# Swaps in a minibinder against a HicB antitoxin

The target is a type II toxin-antitoxin system HicB family antitoxin from Haemophilus parahaemolyticus.

Target sequence: MIFTVGVETPDNEDTAYGMIVPALCQLNYGCFSAADEVKDLLPMVTEAIEGNLEIMAEENFDITSIVDKGYAHYKNDPEYANFDSWLLVDIDITPYLKESHKIEISVPDYLLQRIDRRINAMGNVYQDRSRFFATAAHRELYAHSNKEM

Starting binder: MRKYWGRIYEEDGEIKFSSNSPELTEIMNELLREYPELREEVARLLRGVIRSMLSGNPPSEDVVRVHARQVRRQLKRLLKRKKAQ

The predicted pose of the binder on its target:
Amino acid sequence: MIFTVGVETPDNEDTAYGMIVPALCQLNYGCFSAADEVKDLLPMVTEAIEGNLEIMAEENFDITSIVDKGYAHYKNDPEYANFDSWLLVDIDITPYLKESHKIEISVPDYLLQRIDRRINAMGNVYQDRSRFFATAAHRELYAHSNKEM
Amino acid sequence: MRKYWGRIYEEDGEIKFSSNSPELTEIMNELLREYPELREEVARLLRGVIRSMLSGNPPSEDVVRVHARQVRRQLKRLLKRKKAQ
Repeated sequence: MIFTVGVETPDNEDTAYGMIVPALCQLNYGCFSAADEVKDLLPMVTEAIEGNLEIMAEENFDITSIVDKGYAHYKNDPEYANFDSWLLVDIDITPYLKESHKIEISVPDYLLQRIDRRINAMGNVYQDRSRFFATAAHRELYAHSNKEM
Repeated sequence: MRKYWGRIYEEDGEIKFSSNSPELTEIMNELLREYPELREEVARLLRGVIRSMLSGNPPSEDVVRVHARQVRRQLKRLLKRKKAQ
């Protein structure tokens, strides 16, 4: 899932960058981060997003219902006027989905071989076939939703 | 590397925060006292802060202050939303 992140550059009173994740903050899950250096922005905000996803999962919040409204929306929102830069961060939400169901599906052998090659090539993204299909289904649902808008 | 953490607990009917940072502990307990009608919302936000700060090295004083400022801003947004209802 892609999250839009607002970045606030340090001023004379602060020497650290501030970060906010509006999609989670508007759900009242207070997703903030900070870093002393630019190189730490991504690791620090990633940890903040994943930490809030853990809390949401513990509270039985439907992680699939999270909506990021996009850069253009948040950039123009007066609530976020103090954030002068914006990042897009892709977070794998599958570990935070509490319930799974085993299903049996038929997949053409050629397609399955291509999927297995992709899993092997991207083992840090896809741990197995179940993970691959969950990620692909999530992307398709987002793409279809955008087309309906 | 030492995991930096804190916790939310209740003492004498009050929700309190503790951590291995005296500065963080003081700041977050001030927020809990400053917004008494948002006590549950503050507790949820502070759980998020704990989770966002607890892997890796201890945060600098500047990072702690930026987190506190952002929590204050969010609490003001929540208070405005409640008053508009």

All structures and outcomes here are computed predictions, unchecked by experiment.

## Trial 1: Q70M

The template, meaning the best design so far, is initially the starting binder. Its Gln70 hydrogen-bonds to the target's backbone at Met19 and Ser33 and rests on Phe32. Suppose Q70M were introduced: what would happen to predicted binding?

Result: Probably little change, so the template stays. Met70 packs against the target's Gly18, Phe32 and Phe83, perhaps offsetting the lost hydrogen bonds with hydrophobic contact.

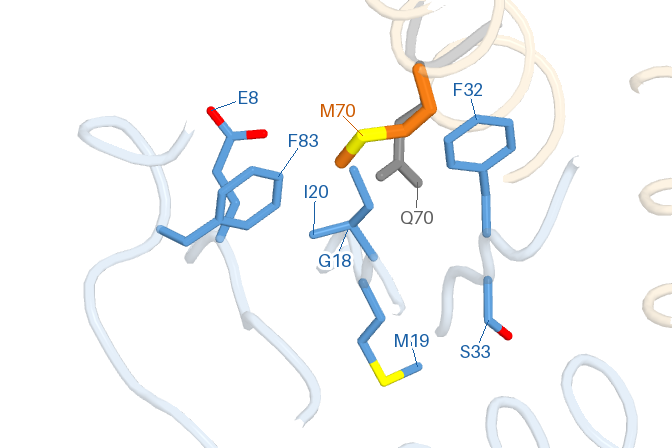
Q70M near the target's Gly18, Phe32 and Phe83, with the old side chain gray, the new one orange and target residues blue. In every panel, a dashed line is a polar contact in that particular model; only those that persist from model to model count as bonds in the text.

## Trial 2: V71I

The binder's Val71 lies against the target's Phe32. What happens to predicted affinity with V71I?

Result: It holds steady, and Val71 stays. Ile71 only grazes Phe32, so the extra carbon seems to add nothing useful.

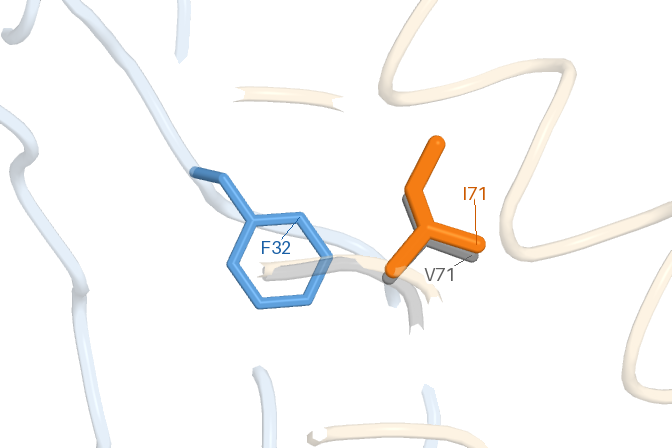
V71I beside the target's Phe32, with the old binder laid onto the new pose.

## Trial 3: L54R

The binder's loop residue Leu54 has no lasting contact with the target. Is L54R expected to bind better or worse than the template?

Result: Better; predicted binding improves, making this the new template. Arg54 forms a salt bridge with the target's Glu54 and a backbone hydrogen bond with its Glu47. A positive charge probably suits this acidic helix.

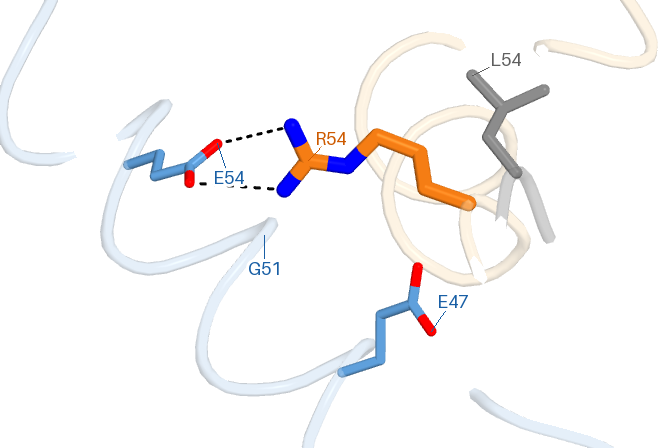
L54R near the target's Glu47 and Glu54, with the old binder laid onto the new pose.

## Trial 4: S60K

The binder's loop residue Ser60 hydrogen-bonds to the target's Asp36. If S60K were the only difference from the template, would predicted binding remain the same?

Result: No, it would decrease, so Ser60 stays. Lys60 makes a salt bridge with Asp36, but the binder's Arg44 and Ser55 lose hydrogen bonds to the target. The longer side chain may shift how the binder sits, although contacts are also gained elsewhere.

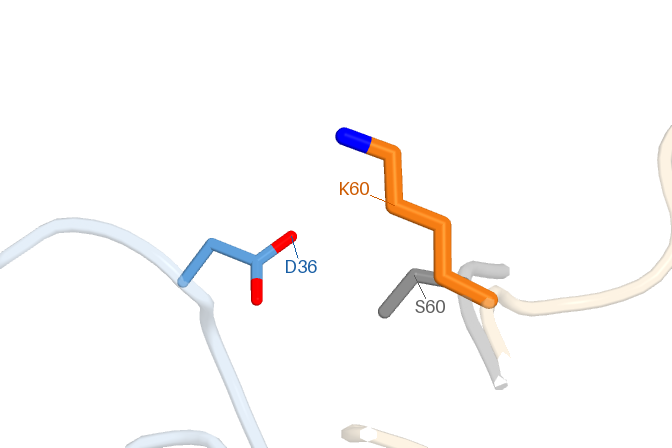
S60K beside the target's Asp36.

## Trial 5: R73H

Arg73, in the binder's third helix, forms a salt bridge with the target's Glu8. Does R73H hurt predicted binding?

Result: Yes, severely, and the swap is dropped. The variant cannot be placed reliably on the target, so its contacts are unknown. Histidine, shorter and mostly uncharged, probably cannot sustain the salt bridge.

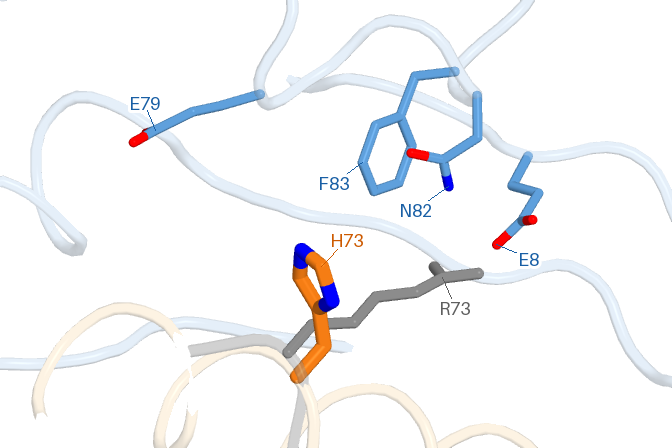
R73H near the target's Glu8, with the variant laid onto the earlier design's pose.

## Trial 6: D62K+Q70M

The binder's Asp62 sits near a like charge, the target's Asp36, while the binder's Gln70 hydrogen-bonds to the target's backbone and touches Phe32. Suppose D62K+Q70M were introduced: what would happen to predicted binding?

Result: It would likely improve, and both swaps enter the template. Lys62 hydrogen-bonds to the backbone of the target's Glu13 and packs on Asp14; Met70 again meets Gly18, Phe32 and Phe83. Q70M changed little by itself earlier, which suggests relief of charge repulsion at binder position 62, but D62K is never tried alone.

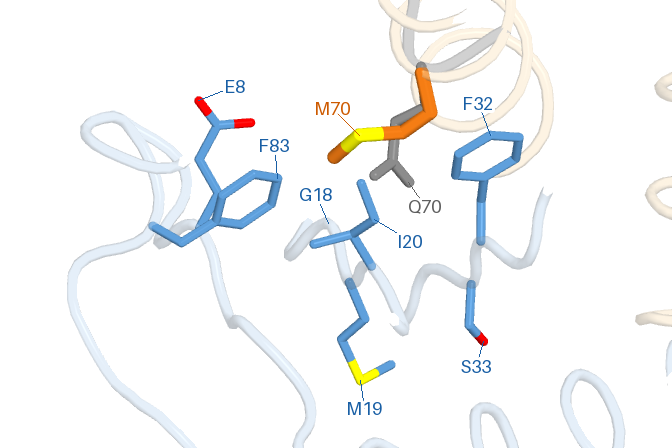
Q70M among the target's Gly18, Phe32 and Phe83.

## Trial 7: R51L

Arg51, in the binder's second helix, lies across the target's Gly51 and Ile55 and forms salt bridges with its Glu54 and Glu58. What happens to predicted affinity with R51L?

Result: It falls, so Arg51 stays. Leu51 keeps the packing but loses both salt bridges, suggesting that the charge matters here.

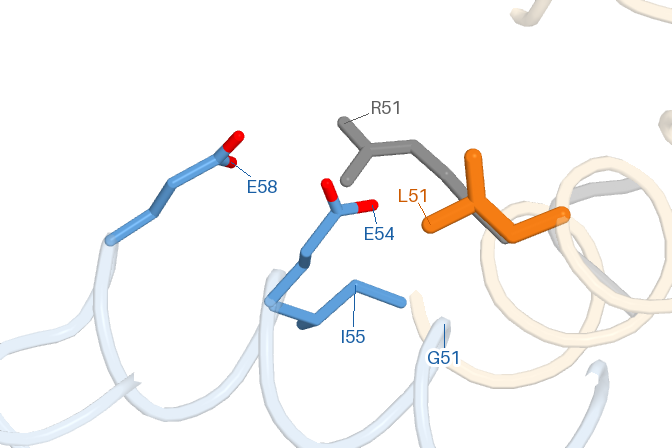
R51L near the target's Gly51, Glu54, Ile55 and Glu58.

## Trial 8: G48L+Q74N

The binder's Gly48 just brushes the target's Asn52 and Ile55. The binder's Gln74 contacts the target's Cys25 and Phe32 and hydrogen-bonds to the Tyr29 backbone. Is G48L+Q74N expected to bind better or worse than the template?

Result: Far worse; predicted binding drops sharply, and neither swap is kept. Leu48 presses against the target's Gly30, Asn52 and Ile55, while the shorter Asn74 retains only Phe32. Crowding, lost reach or both could be responsible.

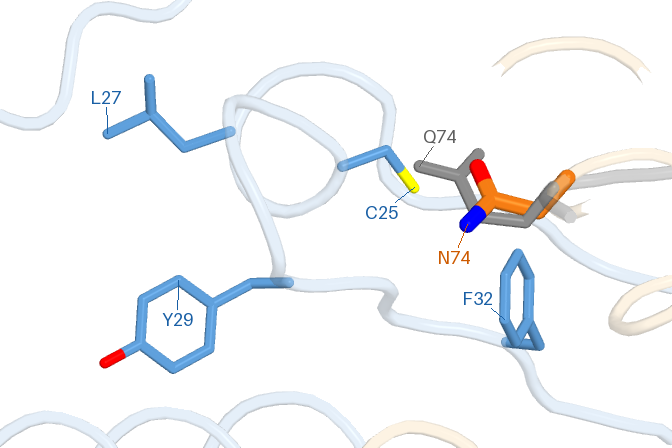
Q74N near the target's Cys25, Tyr29 and Phe32.

## Trial 9: R51L+L78F

The binder's Arg51 pairs with the target's Glu54 and Glu58, and the binder's Leu78 grazes the target's Asn28. If R51L+L78F were the only difference from the template, would predicted binding remain the same?

Result: No, it would decrease, and the template stands. Phe78 packs against Asn28, but Leu51 again lacks the salt bridges. R51L alone also fares worse, so the phenylalanine need not be at fault.

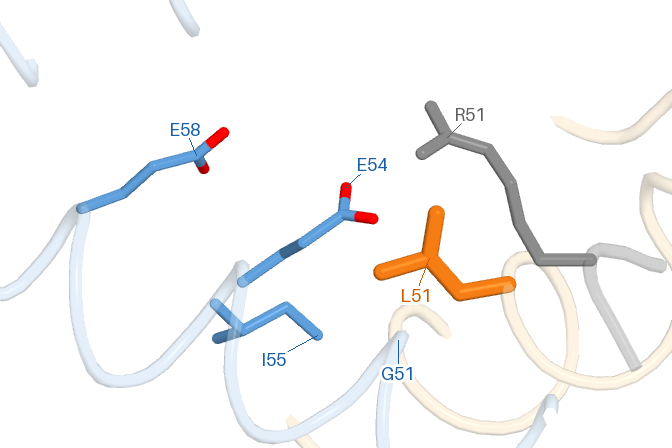
R51L facing the target's Glu54, Ile55 and Glu58.

## Trial 10: G56Q

The binder's loop residue Gly56 makes no consistent contact with the target. Does G56Q hurt predicted binding?

Result: No, it is essentially unchanged, and Gly56 stays. Gln56 reaches the target's Met44, a contact that apparently adds little.

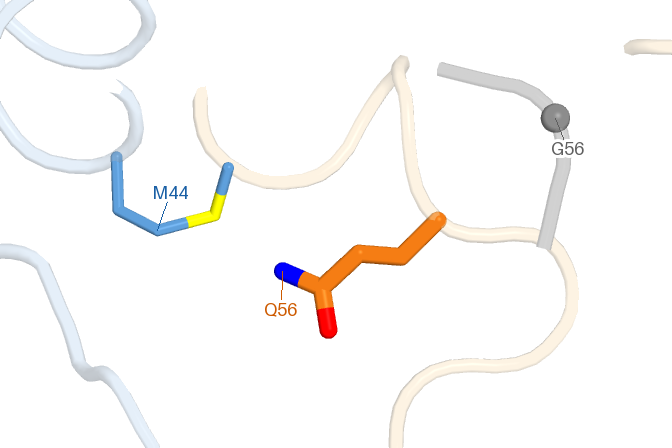
G56Q beside the target's Met44, with the old binder laid onto the new pose.

## Trial 11: S21V+R51L

The binder's Ser21 has no regular target partner, whereas its Arg51 bridges the target's Glu54 and Glu58. Suppose S21V+R51L were introduced: what would happen to predicted binding?

Result: It would probably weaken, so both swaps are dropped. Val21 finds no partner either, and Leu51 keeps only the packing on the target's Gly51 and Ile55. The missing salt bridges are again the likeliest cause.

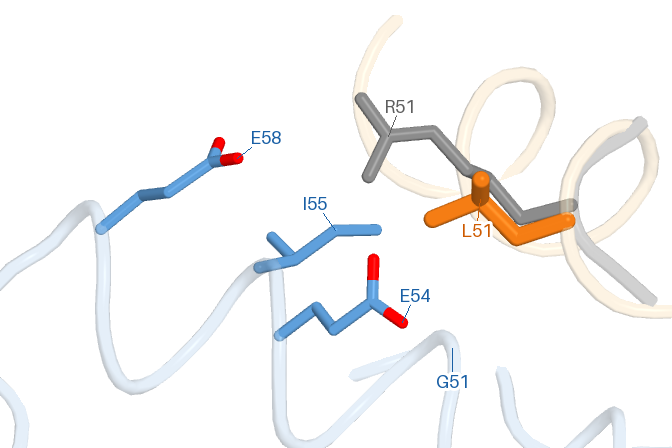
R51L beside the target's Gly51, Glu54, Ile55 and Glu58.

## Trial 12: R51I

The binder's Arg51 combines two salt bridges with packing on the target's Gly51 and Ile55. What happens to predicted affinity with R51I?

Result: It falls, and Arg51 remains. Ile51 keeps that packing and adds the target's Asn52 but, like leucine, cannot pair with the glutamates. Hydrophobic contact seems a poor substitute for charge here.

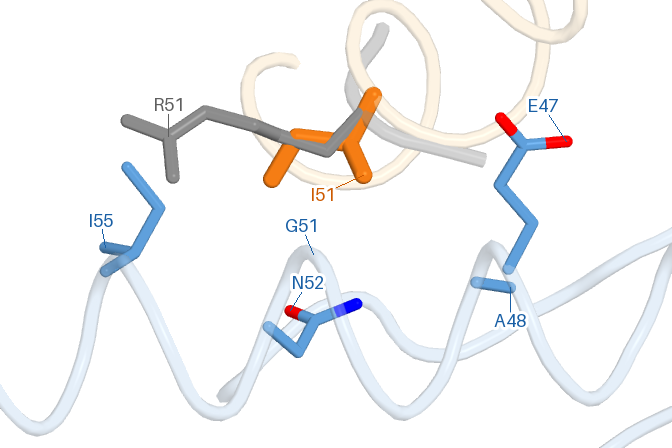
R51I near the target's Gly51, Asn52 and Ile55, with the old binder laid onto the new pose.

## Trial 13: E41Y+R54N

The binder's Glu41 skims the target's Asn28, and the binder's Arg54 bonds with the target's Glu47 and Glu54. Is E41Y+R54N expected to bind better or worse than the template?

Result: Worse; predicted binding drops, and the template is unchanged. Tyr41 rests on Asn28, while Asn54 has no stable target contact. Losing what L54R supplied is a plausible cause, though the two swaps are not separated.

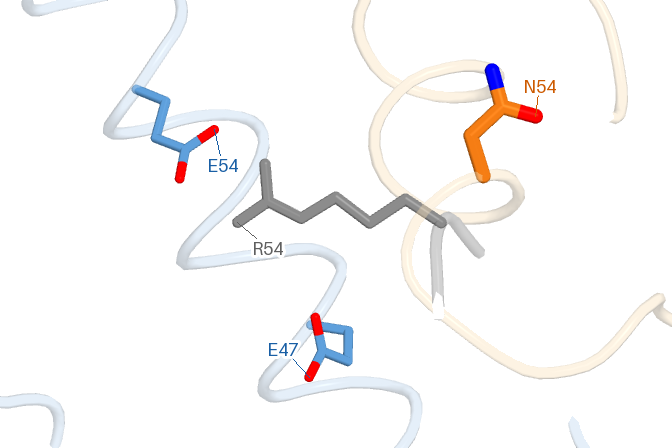
R54N near the target's Glu47 and Glu54.

## Trial 14: M53N+K62R

The binder's Met53 lightly touches the target's Met44 and Glu47, and the binder's Lys62 contacts the target's Glu13 and Asp14. If M53N+K62R were the only difference from the template, would predicted binding remain the same?

Result: Yes, roughly, so the template stays. Asn53 is as loosely engaged as methionine. Arg62 packs on the target's Asp14 and Thr15 and forms a salt bridge with Asp36, suggesting that either positive residue suits this acidic loop region.

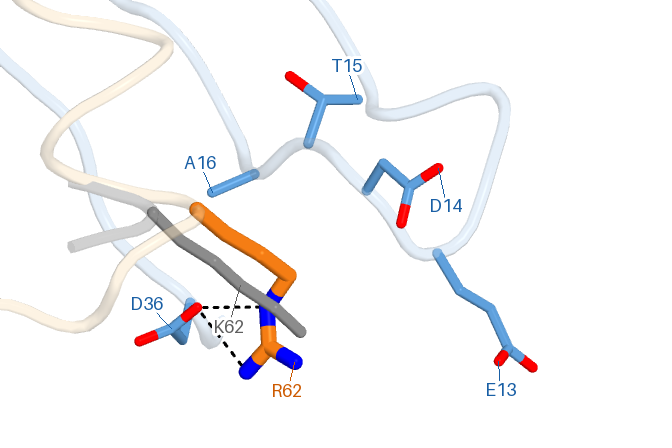
K62R among the target's Glu13, Asp14, Thr15 and Asp36.

## Trial 15: E41D+L45R

The binder's Glu41 grazes the target's Asn28, and the binder's Leu45 brushes the target's Asn28, Tyr29, Gly30 and Phe32. Does E41D+L45R hurt predicted binding?

Result: Yes, it does, and neither swap is kept. Asp41 loses touch with the target, while Arg45 hydrogen-bonds to Asn28 and packs against it and Gly30. A charge with no acidic partner may be costly, but the contacts do not settle the cause.

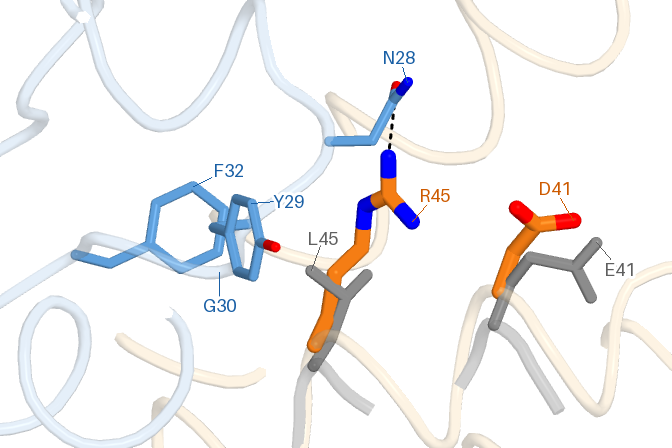
L45R and E41D near the target's Asn28, Tyr29, Gly30 and Phe32.

## Trial 16: M53H

The binder's Met53 makes only glancing contact with the target's Met44 and Glu47. Suppose M53H were introduced: what would happen to predicted binding?

Result: Probably little change, so Met53 stays. His53 touches the same residues just as lightly, suggesting that this side chain contributes little.

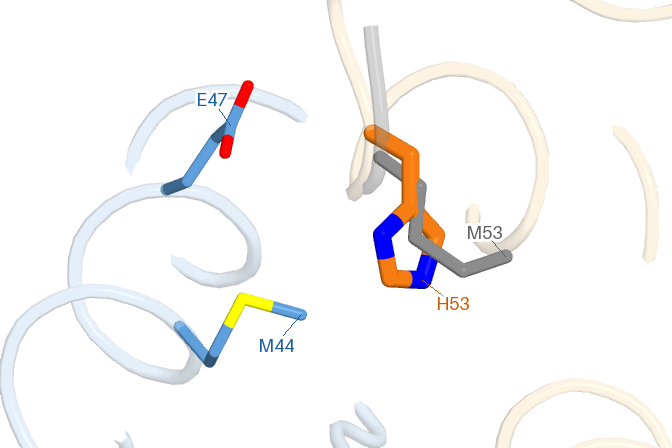
M53H beside the target's Met44 and Glu47.

## The overall best design

The best design carries L54R+D62K+Q70M. It is predicted to bind far better than the starting binder, and its interface is modelled with confidence.

Final binder: MRKYWGRIYEEDGEIKFSSNSPELTEIMNELLREYPELREEVARLLRGVIRSMRSGNPPSEKVVRVHARMVRRQLKRLLKRKKAQ

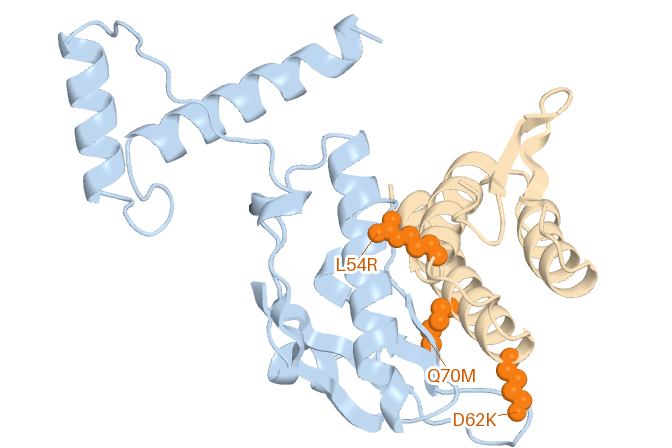
The whole final complex, with the target pale blue, the binder pale orange and the side chains that differ from the start as orange spheres.

## What this target wants from a binder

The predictions favor long, positive side chains facing the target's acidic patches. The binder's Arg44, Arg47, Arg51 and Arg54 engage the helix bearing the target's Glu54, Glu58 and Glu59. The binder's Arg69 and Arg73 pair with the target's Glu8, and lysine or arginine appears to suit binder position 62. Swaps directly support the arginines at 51, 54 and 73.

Between these patches, the binder's Val63, Val66, Met70, Val71 and Gln74 cover the target's strands around Phe32 and Ala34. Methionine or glutamine serves at binder position 70, and valine or isoleucine at 71, while loop positions 53 and 56 seem tolerant.

The predictions argue against hydrophobic replacements for the binder's Arg51, histidine at 73, lysine at 60, and the pairs G48L+Q74N, E41Y+R54N and E41D+L45R. They favor preserving the existing salt bridges, since an added contact, even a charged one, does not reliably improve modelled binding.